# Shaping a minibinder for a Methanotrichaceae protein adenylyltransferase

Our starting design is an 82-residue minibinder with four helices and no confidently predicted way of sitting on its target, a protein adenylyltransferase from Methanotrichaceae. The target sequence may represent just one domain.

Target: MGTEMTGSNKEEEGSLDEILYILSKNKPVLAERYKVKSLGVFGSQVRGEARRDSDVDILVEFEETPDLFRFMDLEDDLVALLRRRVDLVTKRALKGNIGKRILSEVVEV

Starting binder: SRERMARLIRRVGNYEGLSRLALAYFEAAREYYAERLPGMSEEEIVRRAQRTAERFLEAEYADEAEDLAELRRFLERALAAQ

Backbone model:
Amino acid sequence: MGTEMTGSNKEEEGSLDEILYILSKNKPVLAERYKVKSLGVFGSQVRGEARRDSDVDILVEFEETPDLFRFMDLEDDLVALLRRRVDLVTKRALKGNIGKRILSEVVEV
Amino acid sequence: SRERMARLIRRVGNYEGLSRLALAYFEAAREYYAERLPGMSEEEIVRRAQRTAERFLEAEYADEAEDLAELRRFLERALAAQ
């Protein structure tokens, strides 16, 4: 298999392209509502290792740090948009070699 | 290490305070999810609430990265003991 066949061969739903499209389409509303500065996808979705039941790893950066309830509201909105479990990670929390790896692989919306 | 834990305690004030904060975030998240997602199983609500509390606390203590690894293990033990 010479050509990379993303999503359509190995994934039945929730392909990376579909996830990025949904996030891109909704980013303006999320930015306004939650003061989101940036959004990106990382982890198994980006590495092509995602299973049907994998969480979607999302990296978020805020203009202003939300309180706990706003953080959960954003997570719920993302779950509803993607119809998948979401592991929402803040860019501020990234540290060390793991943080560097995430930043090197993240696909920003 | 003891030194890393001491730094976390100084930032929070004491170990008991940190435990109470972690449990408060977990309980707030659990109540939130139970109210807003009535079709979700209790197990899924608990798992999600635990994840949310961990992520939010990690962000609050981001400048204590090494101590955050120990904090995460502590949170996992504390939440599992409920």

Every structure and outcome here is a computed prediction, with no assay behind it. Edits always refer to the binder, and each design is built on and compared with the best design so far.

## Helices 2 and 3

Problem: Could Y33M+R36Y+R51Y weaken the interaction with the target?

Solution: Yes, it likely weakens it. The edits swap a tyrosine for methionine and remove positive charge from helices 2 and 3. Neither version has a reliable pose, so contacts cannot tell us why.

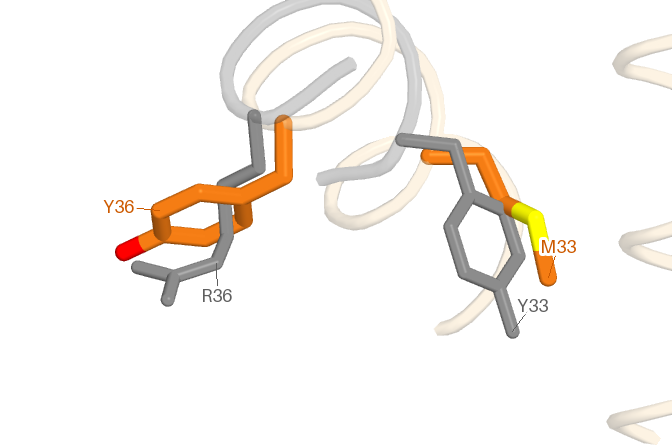
Y33M+R36Y with the old binder overlaid and no target residue near enough to draw; in the close-ups, old side chains are gray, new ones orange and target residues blue. These views use one predicted model apiece and draw its polar contacts as dashes; the text follows the consensus of the predictions, so the two can differ.

Problem: Does Y32W+F56A strengthen the binder's hold?

Solution: No, predicted binding gets weaker. One aromatic side chain grows on helix 2 while another disappears from helix 3, and the binder's placement remains uncertain.

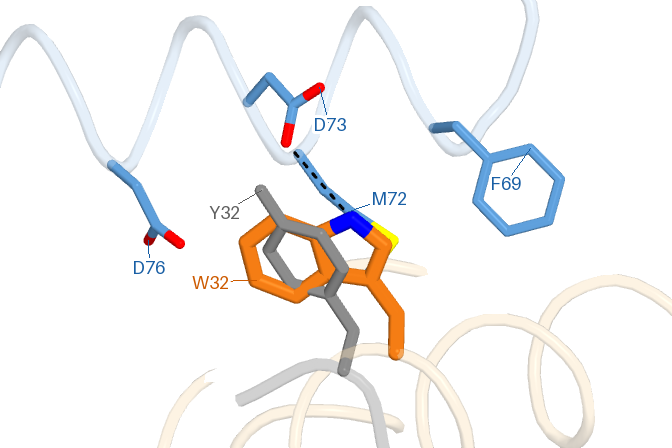
Y32W near target F69, M72, D73 and D76.

Problem: Does Y25V+F56M+A59L+A62L leave binding better or worse?

Solution: Worse, by prediction. Trading aromatic rings and alanines for greasy, nonaromatic side chains yields no dependable pose to interpret. We keep the starting design.

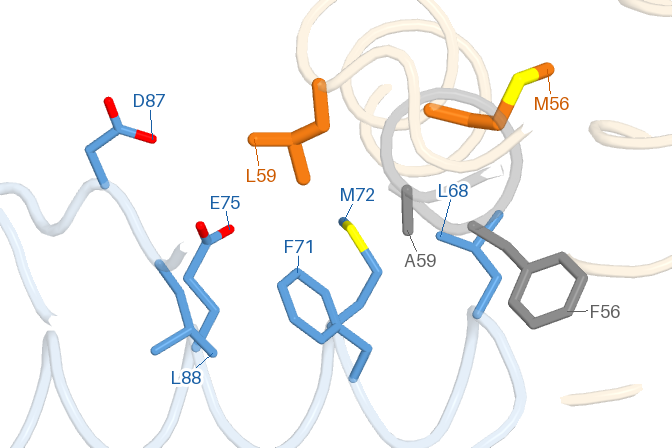
F56M+A59L with the old binder overlaid, near target L68, F71, M72, E75, D87 and L88.

Problem: Does V12P+A59L disrupt association with the target?

Solution: No, predicted association improves greatly, and both edits carry forward. The binder now has a defined pose, with L59 on helix 3 nestled against target T65, T90 and R92. Leucine plausibly reaches their carbon-rich surfaces better than alanine can. Binder P12 makes no lasting contact but may stiffen its loop. Neither edit earns sole credit, and A59L also appeared in the previous, weaker design.

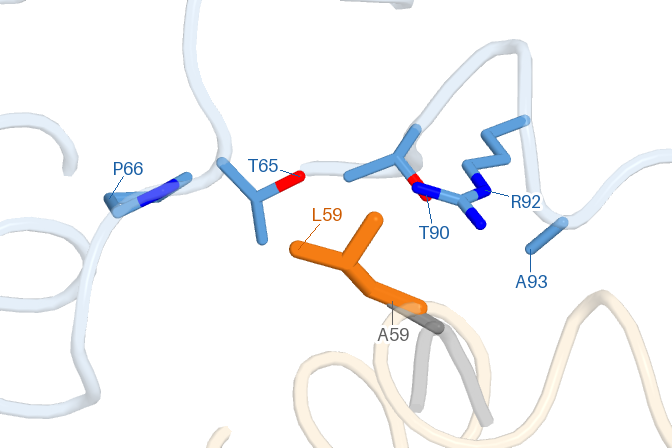
A59L near target T65, P66, T90, R92 and A93.

## The target's helical face and neighboring strands

Problem: Could Y25Q+Y32F weaken the interaction?

Solution: Yes, it likely weakens it greatly, and the pose becomes uncertain. On helix 2, Y25 lay against target L68, while Y32 touched target F69 and M72 and hydrogen-bonded to D73 and D76. The edits remove the first ring and the second's hydroxyl, but their effects cannot be separated here.

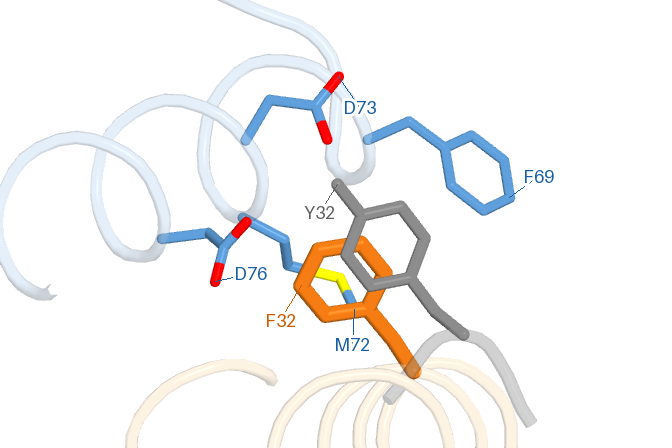
Y32F beside target F69, M72, D73 and D76.

Problem: Does P12V+Y32R+L59A+L68P tighten the binder's grip?

Solution: No, predicted binding gets much weaker, with no clear pose. This undoes both edits that accompanied the defined interface and removes the ring facing target F69 and M72. It also replaces binder L68, which touched target L94, with a proline that could distort helix 4.

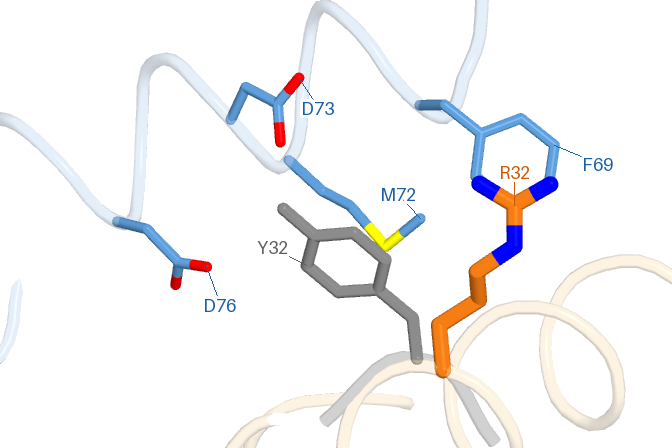
Y32R overlaid on the earlier pose, near target F69, M72, D73 and D76.

Problem: Is binding better or worse with R48N+R55D+F56L+L68E?

Solution: Far worse, the prediction says, and placement is unresolved. On helix 3, R48 formed salt bridges with target E75 and D76, and R55 with target D87. Neutralizing one and reversing the other probably suits this acidic surface poorly. The edits also shrink F56, which covered target D67, L68 and F71, and put a charge where the binder met target L94.

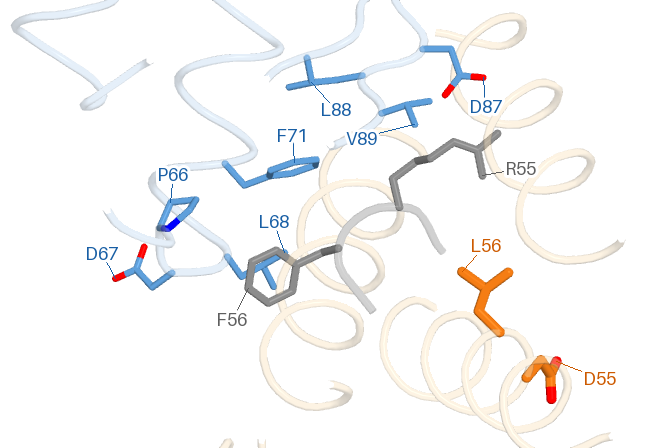
F56L+R55D overlaid on the earlier pose, near target D67, L68, F71, D87 and V89.

Problem: Does Y25N+E44P+F56W+R72A disrupt association?

Solution: Yes, predicted association suffers badly, leaving no trustworthy pose. Binder Y25 and F56 both leaned on target L68. Asparagine offers little nonpolar surface, and tryptophan may be too bulky. Binder E44 and R72 only grazed target R85 and V89, respectively, though changing them could affect the fold.

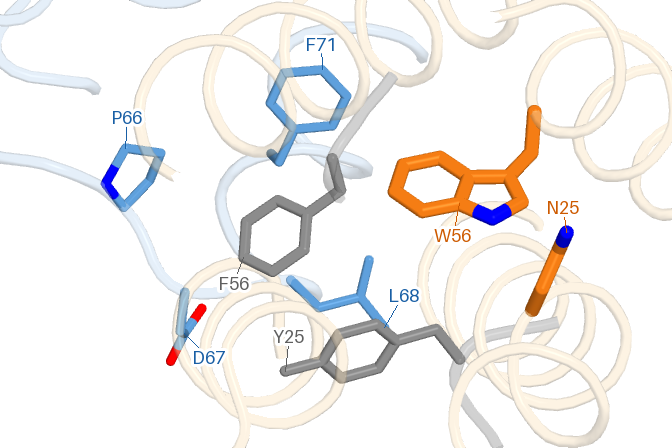
F56W+Y25N overlaid on the earlier pose, near target P66, D67, L68 and F71.

Problem: Could L59I+D63I+E66Y+R72Q weaken the interaction?

Solution: Yes, it likely weakens it sharply, and the pose is in doubt. Binder L59 packed against target R92 while loop residue D63 paired with its charge. Isoleucine branches closer to the backbone than leucine and cannot form a salt bridge, so both contacts may suffer. Binder E66 and R72 had only glancing contacts.

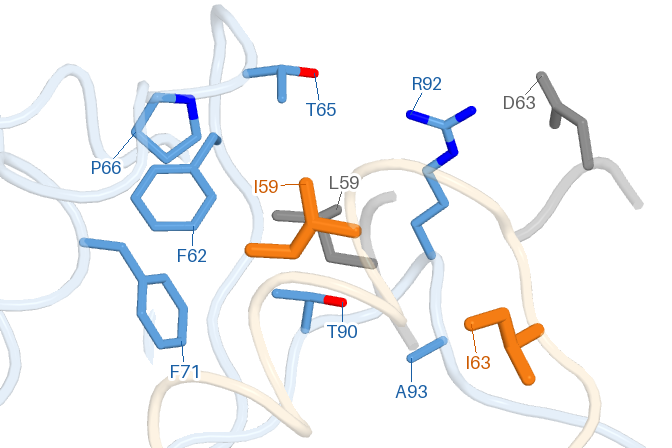
L59I+D63I near target F62, T65, T90 and R92.

## Helix 2 and the loop beyond it

Problem: Does A22V+Y32F+E42P strengthen the binder's hold?

Solution: No, predicted binding falls steeply, with no settled pose. Phenylalanine cannot make binder Y32's hydrogen bonds to target D73 and D76, but that need not be the cause. Binder A22 and E42 had no persistent target contacts, so effects on the fold are also possible.

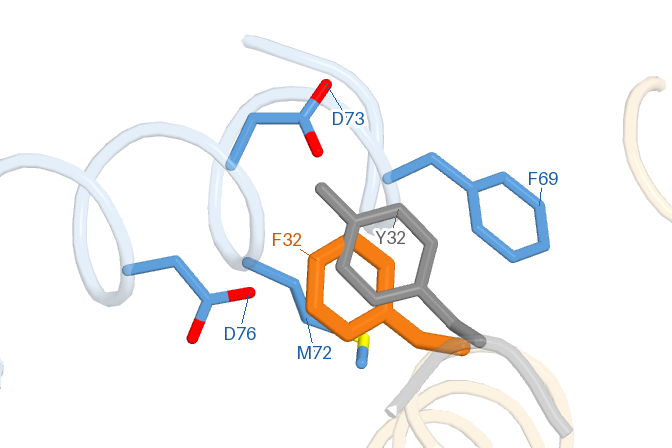
Y32F alongside target F69, M72, D73 and D76.

Problem: Does L18R+Y32F+L37Y leave binding better or worse?

Solution: Better, by prediction, and these edits carry forward. Binder F32 gives up the hydrogen bonds and the contact with target F69, resting on target M72 and D76. In the next loop, Y37 packs against and hydrogen-bonds to target D76, where L37 had no regular contact. That hydroxyl may compensate for the one removed, and Y32F is evidently tolerable in this combination.

Binder R18 makes no steady contact. Elsewhere, binder A28 picks up target F69, while binder Y33 and R47 lose their packing against target M72 and R85, respectively.

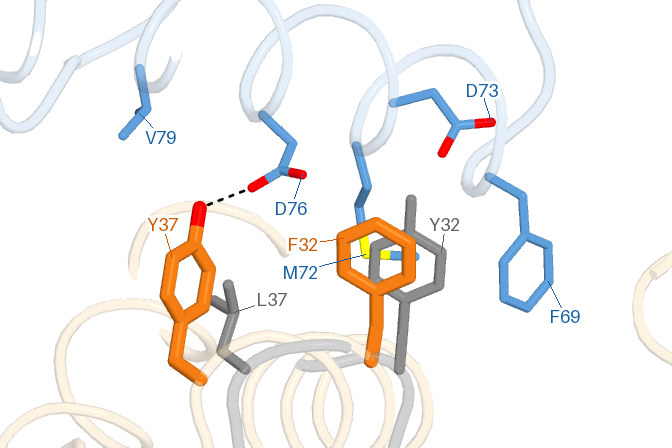
Y32F+L37Y near target F69, M72, D73, D76 and V79.

Problem: Does A28G+E44V disrupt association?

Solution: Yes, predicted association drops greatly, although a pose survives. Binder A28 pressed against target F69, whereas glycine merely brushes F69 and M72 and may loosen helix 2. V44 loses the faint contact with target R85. Packing also disappears between binder R51 and target D87, and between binder T52 and target F71, suggesting a wider shift.

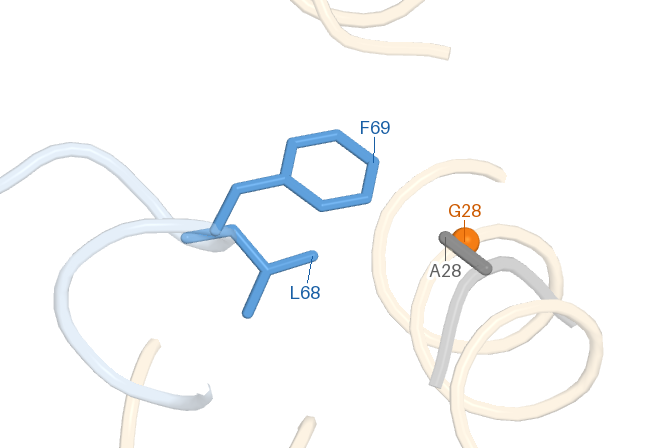
A28G near target L68 and F69.

Problem: Could A29L+F32K+R36A+A62Y weaken the interaction?

Solution: Yes, it likely weakens it severely, and the binder has no clear placement. The edits remove F32's ring from target M72 and R36's salt bridges to target D73 and D76. They also enlarge alanines that may have little room: A29 skimmed target M72, and A62 sat against target R92 with a backbone hydrogen bond to K95.

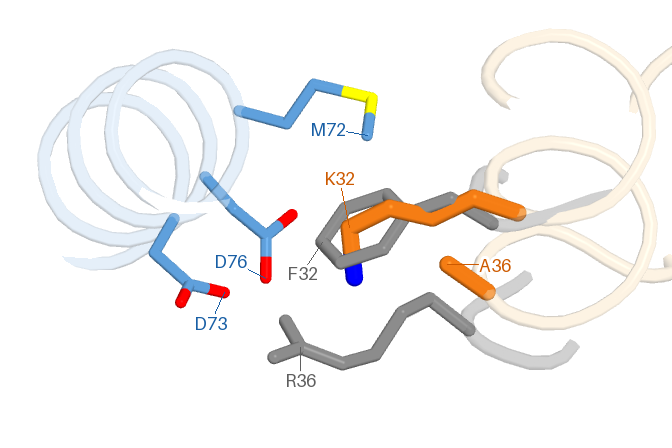
F32K+R36A overlaid on the earlier pose, near target M72, D73 and D76.

Problem: Does R4F+A29F+R36H strengthen the binder's hold?

Solution: No, predicted binding gets far weaker, and the pose is unreliable. Histidine is shorter than arginine and usually neutral, a poor substitute for binder R36 beside target D73 and D76. F29 may also crowd target M72, while binder R4 had no steady contact to lose.

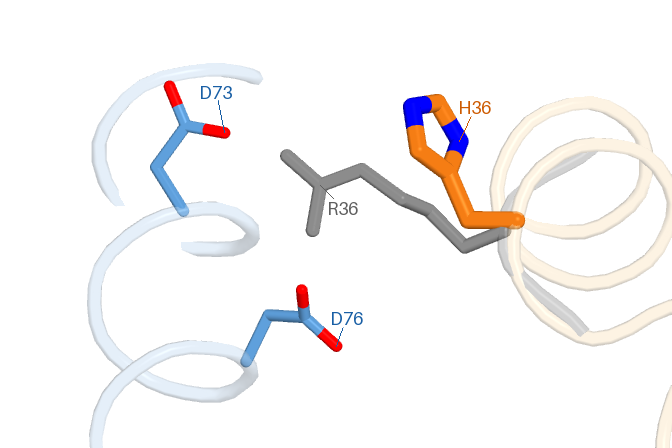
R36H overlaid on the earlier pose, near target D73 and D76.

## Helices 1 and 3 around target L68 and F71

Problem: Is binding better or worse with R4D+R10W+F56W+L59V?

Solution: Much worse, by prediction, with no convincing pose. Binder F56 lay across target P66, D67, L68 and F71, and L59 met target T65, P66, T90 and R92. Enlarging one and shortening the other may spoil a close fit. Neither replaced arginine had a consistent target contact.

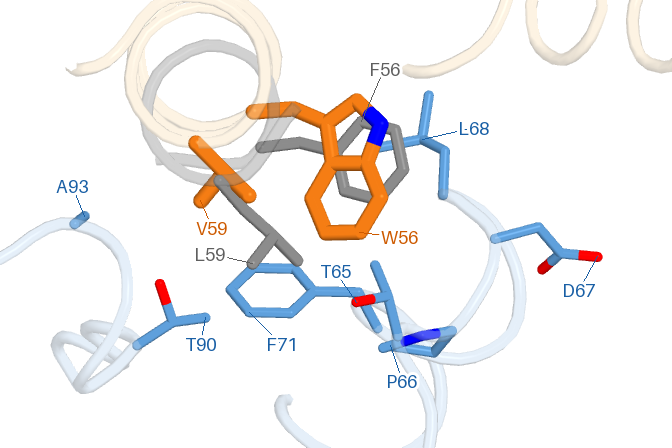
F56W+L59V near target T65, P66, L68, F71 and T90.

Problem: Does I9P+R30K+T52S+A65P disrupt association?

Solution: No, predicted association improves, and we keep these edits. On helix 3, S52 retains threonine's hydrogen bond to target E75 and packing against M72, but lets go of F71. Binder A29 now packs against target M72 and binder L59 reaches target F62, while binder F32 leaves target D76. The other edited positions make no sustained contact. The smaller serine may let the helices settle closer, or the prolines may steady the backbone.

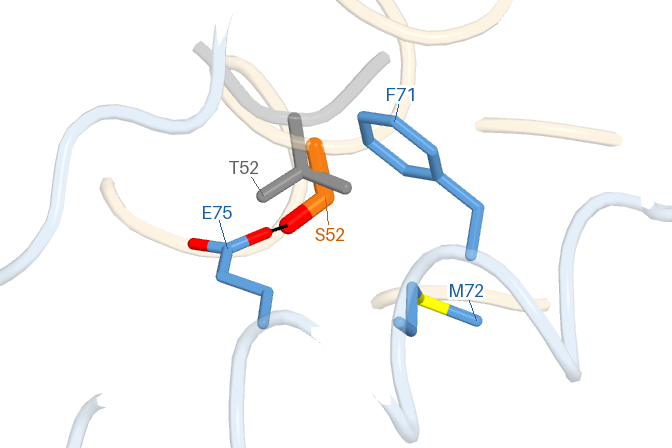
T52S near target F71, M72 and E75.

Problem: Could M5L+N14T+F74H weaken the interaction?

Solution: Unlikely; it is predicted to strengthen it, so these edits stay. On helix 1, M5 touched target L68 and F69, while L5 touches only F69. Binder F56 also loses target P66, and binder positions 14 and 74 have no steady contact before or after. The contacts do not explain this gain.

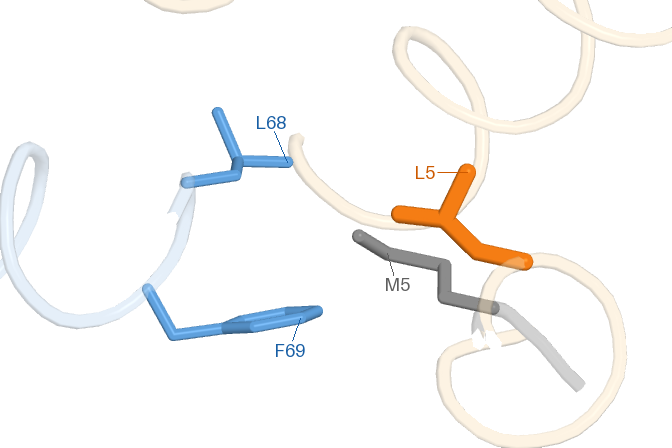
M5L near target L68 and F69.

## Both ends of helix 2

Problem: Does A22V+Y25Q+E54V strengthen the binder's hold?

Solution: No, predicted binding gets weaker, though a pose remains. Binder Q25 still touches target L68, but its polar amide probably suits leucine less well than tyrosine's ring. Neither new valine makes a lasting contact. Binder L59 loses target F62 and gains a backbone hydrogen bond to target R92, while binder F32 regains target D76. With these mixed changes, the cause stays uncertain.

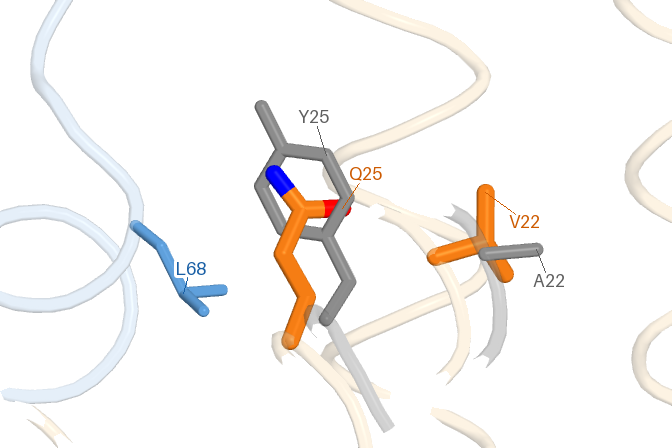
Y25Q+A22V near target L68.

Problem: Does R36D+Y37L+E44H leave binding better or worse?

Solution: Far worse, by prediction, and the pose is no longer dependable. Binder R36 paired with target D73 and D76, which would be expected to repel an aspartate. Leucine also cannot supply binder Y37's hydrogen bond to target D76. Binder E44 had only a light touch on target R85.

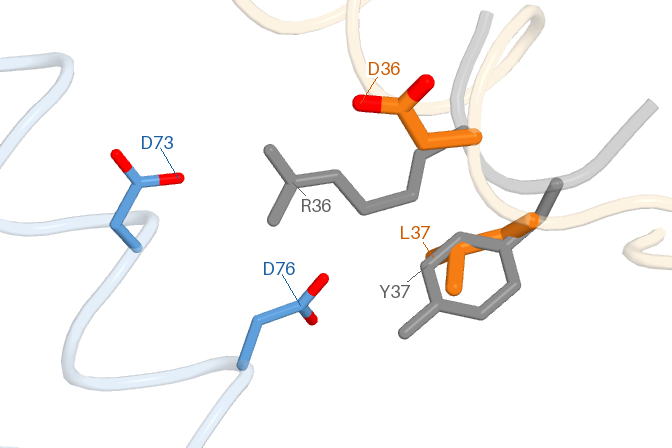
R36D+Y37L overlaid on the earlier pose, near target D73 and D76.

## What this target wants

The best design overall is the one made by M5L+N14T+F74H, which inherits V12P+A59L, L18R+Y32F+L37Y and I9P+R30K+T52S+A65P. Its interface is confidently modelled, and its predicted binding is far better than at the start.

Final binder: SRERLARLPRRPGTYEGRSRLALAYFEAAKEFYAERYPGMSEEEIVRRAQRSAERFLELEYADEPEDLAELRRHLERALAAQ

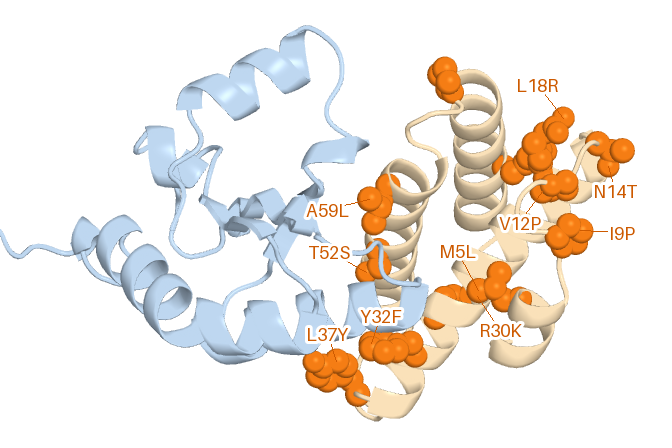
The final complex, with the target pale blue, the binder pale orange and side chains that differ from the start as orange spheres.

Because edits came in groups, these preferences are inferences. The predictions favor a fitted nonpolar center over target L68, F69, F71 and M72. The binder supplies rings at Y25, F32, Y33 and F56, leucine at position 5 and compact alanines at 28 and 29. At the end of helix 3, they favor L59 against target F62, T65, P66, T90 and R92.

Around that center, they favor complementary charges and hydrogen bonds. Binder R36 pairs with target D73 and D76, R48 with target D76, R51 with target D55, and R55 with target D87. Binder hydroxyls reach target E75 from Y33 and S52, and target D76 from Y37. Target R92 takes an acidic partner, binder D63, while neighboring A62 offers its backbone to target K95. Binder R47 remains near the like-charged target R85, a possible weak spot.

The predictions disfavor combinations that remove or reverse the binder's charges at 36, 48, 55 or 63, strip the ring from 25 or 32, put glycine at 28 or add bulk at 29. They also favor keeping phenylalanine at 56 and leucine at 59, since even close chemical relatives appeared there only in designs with weaker predicted binding.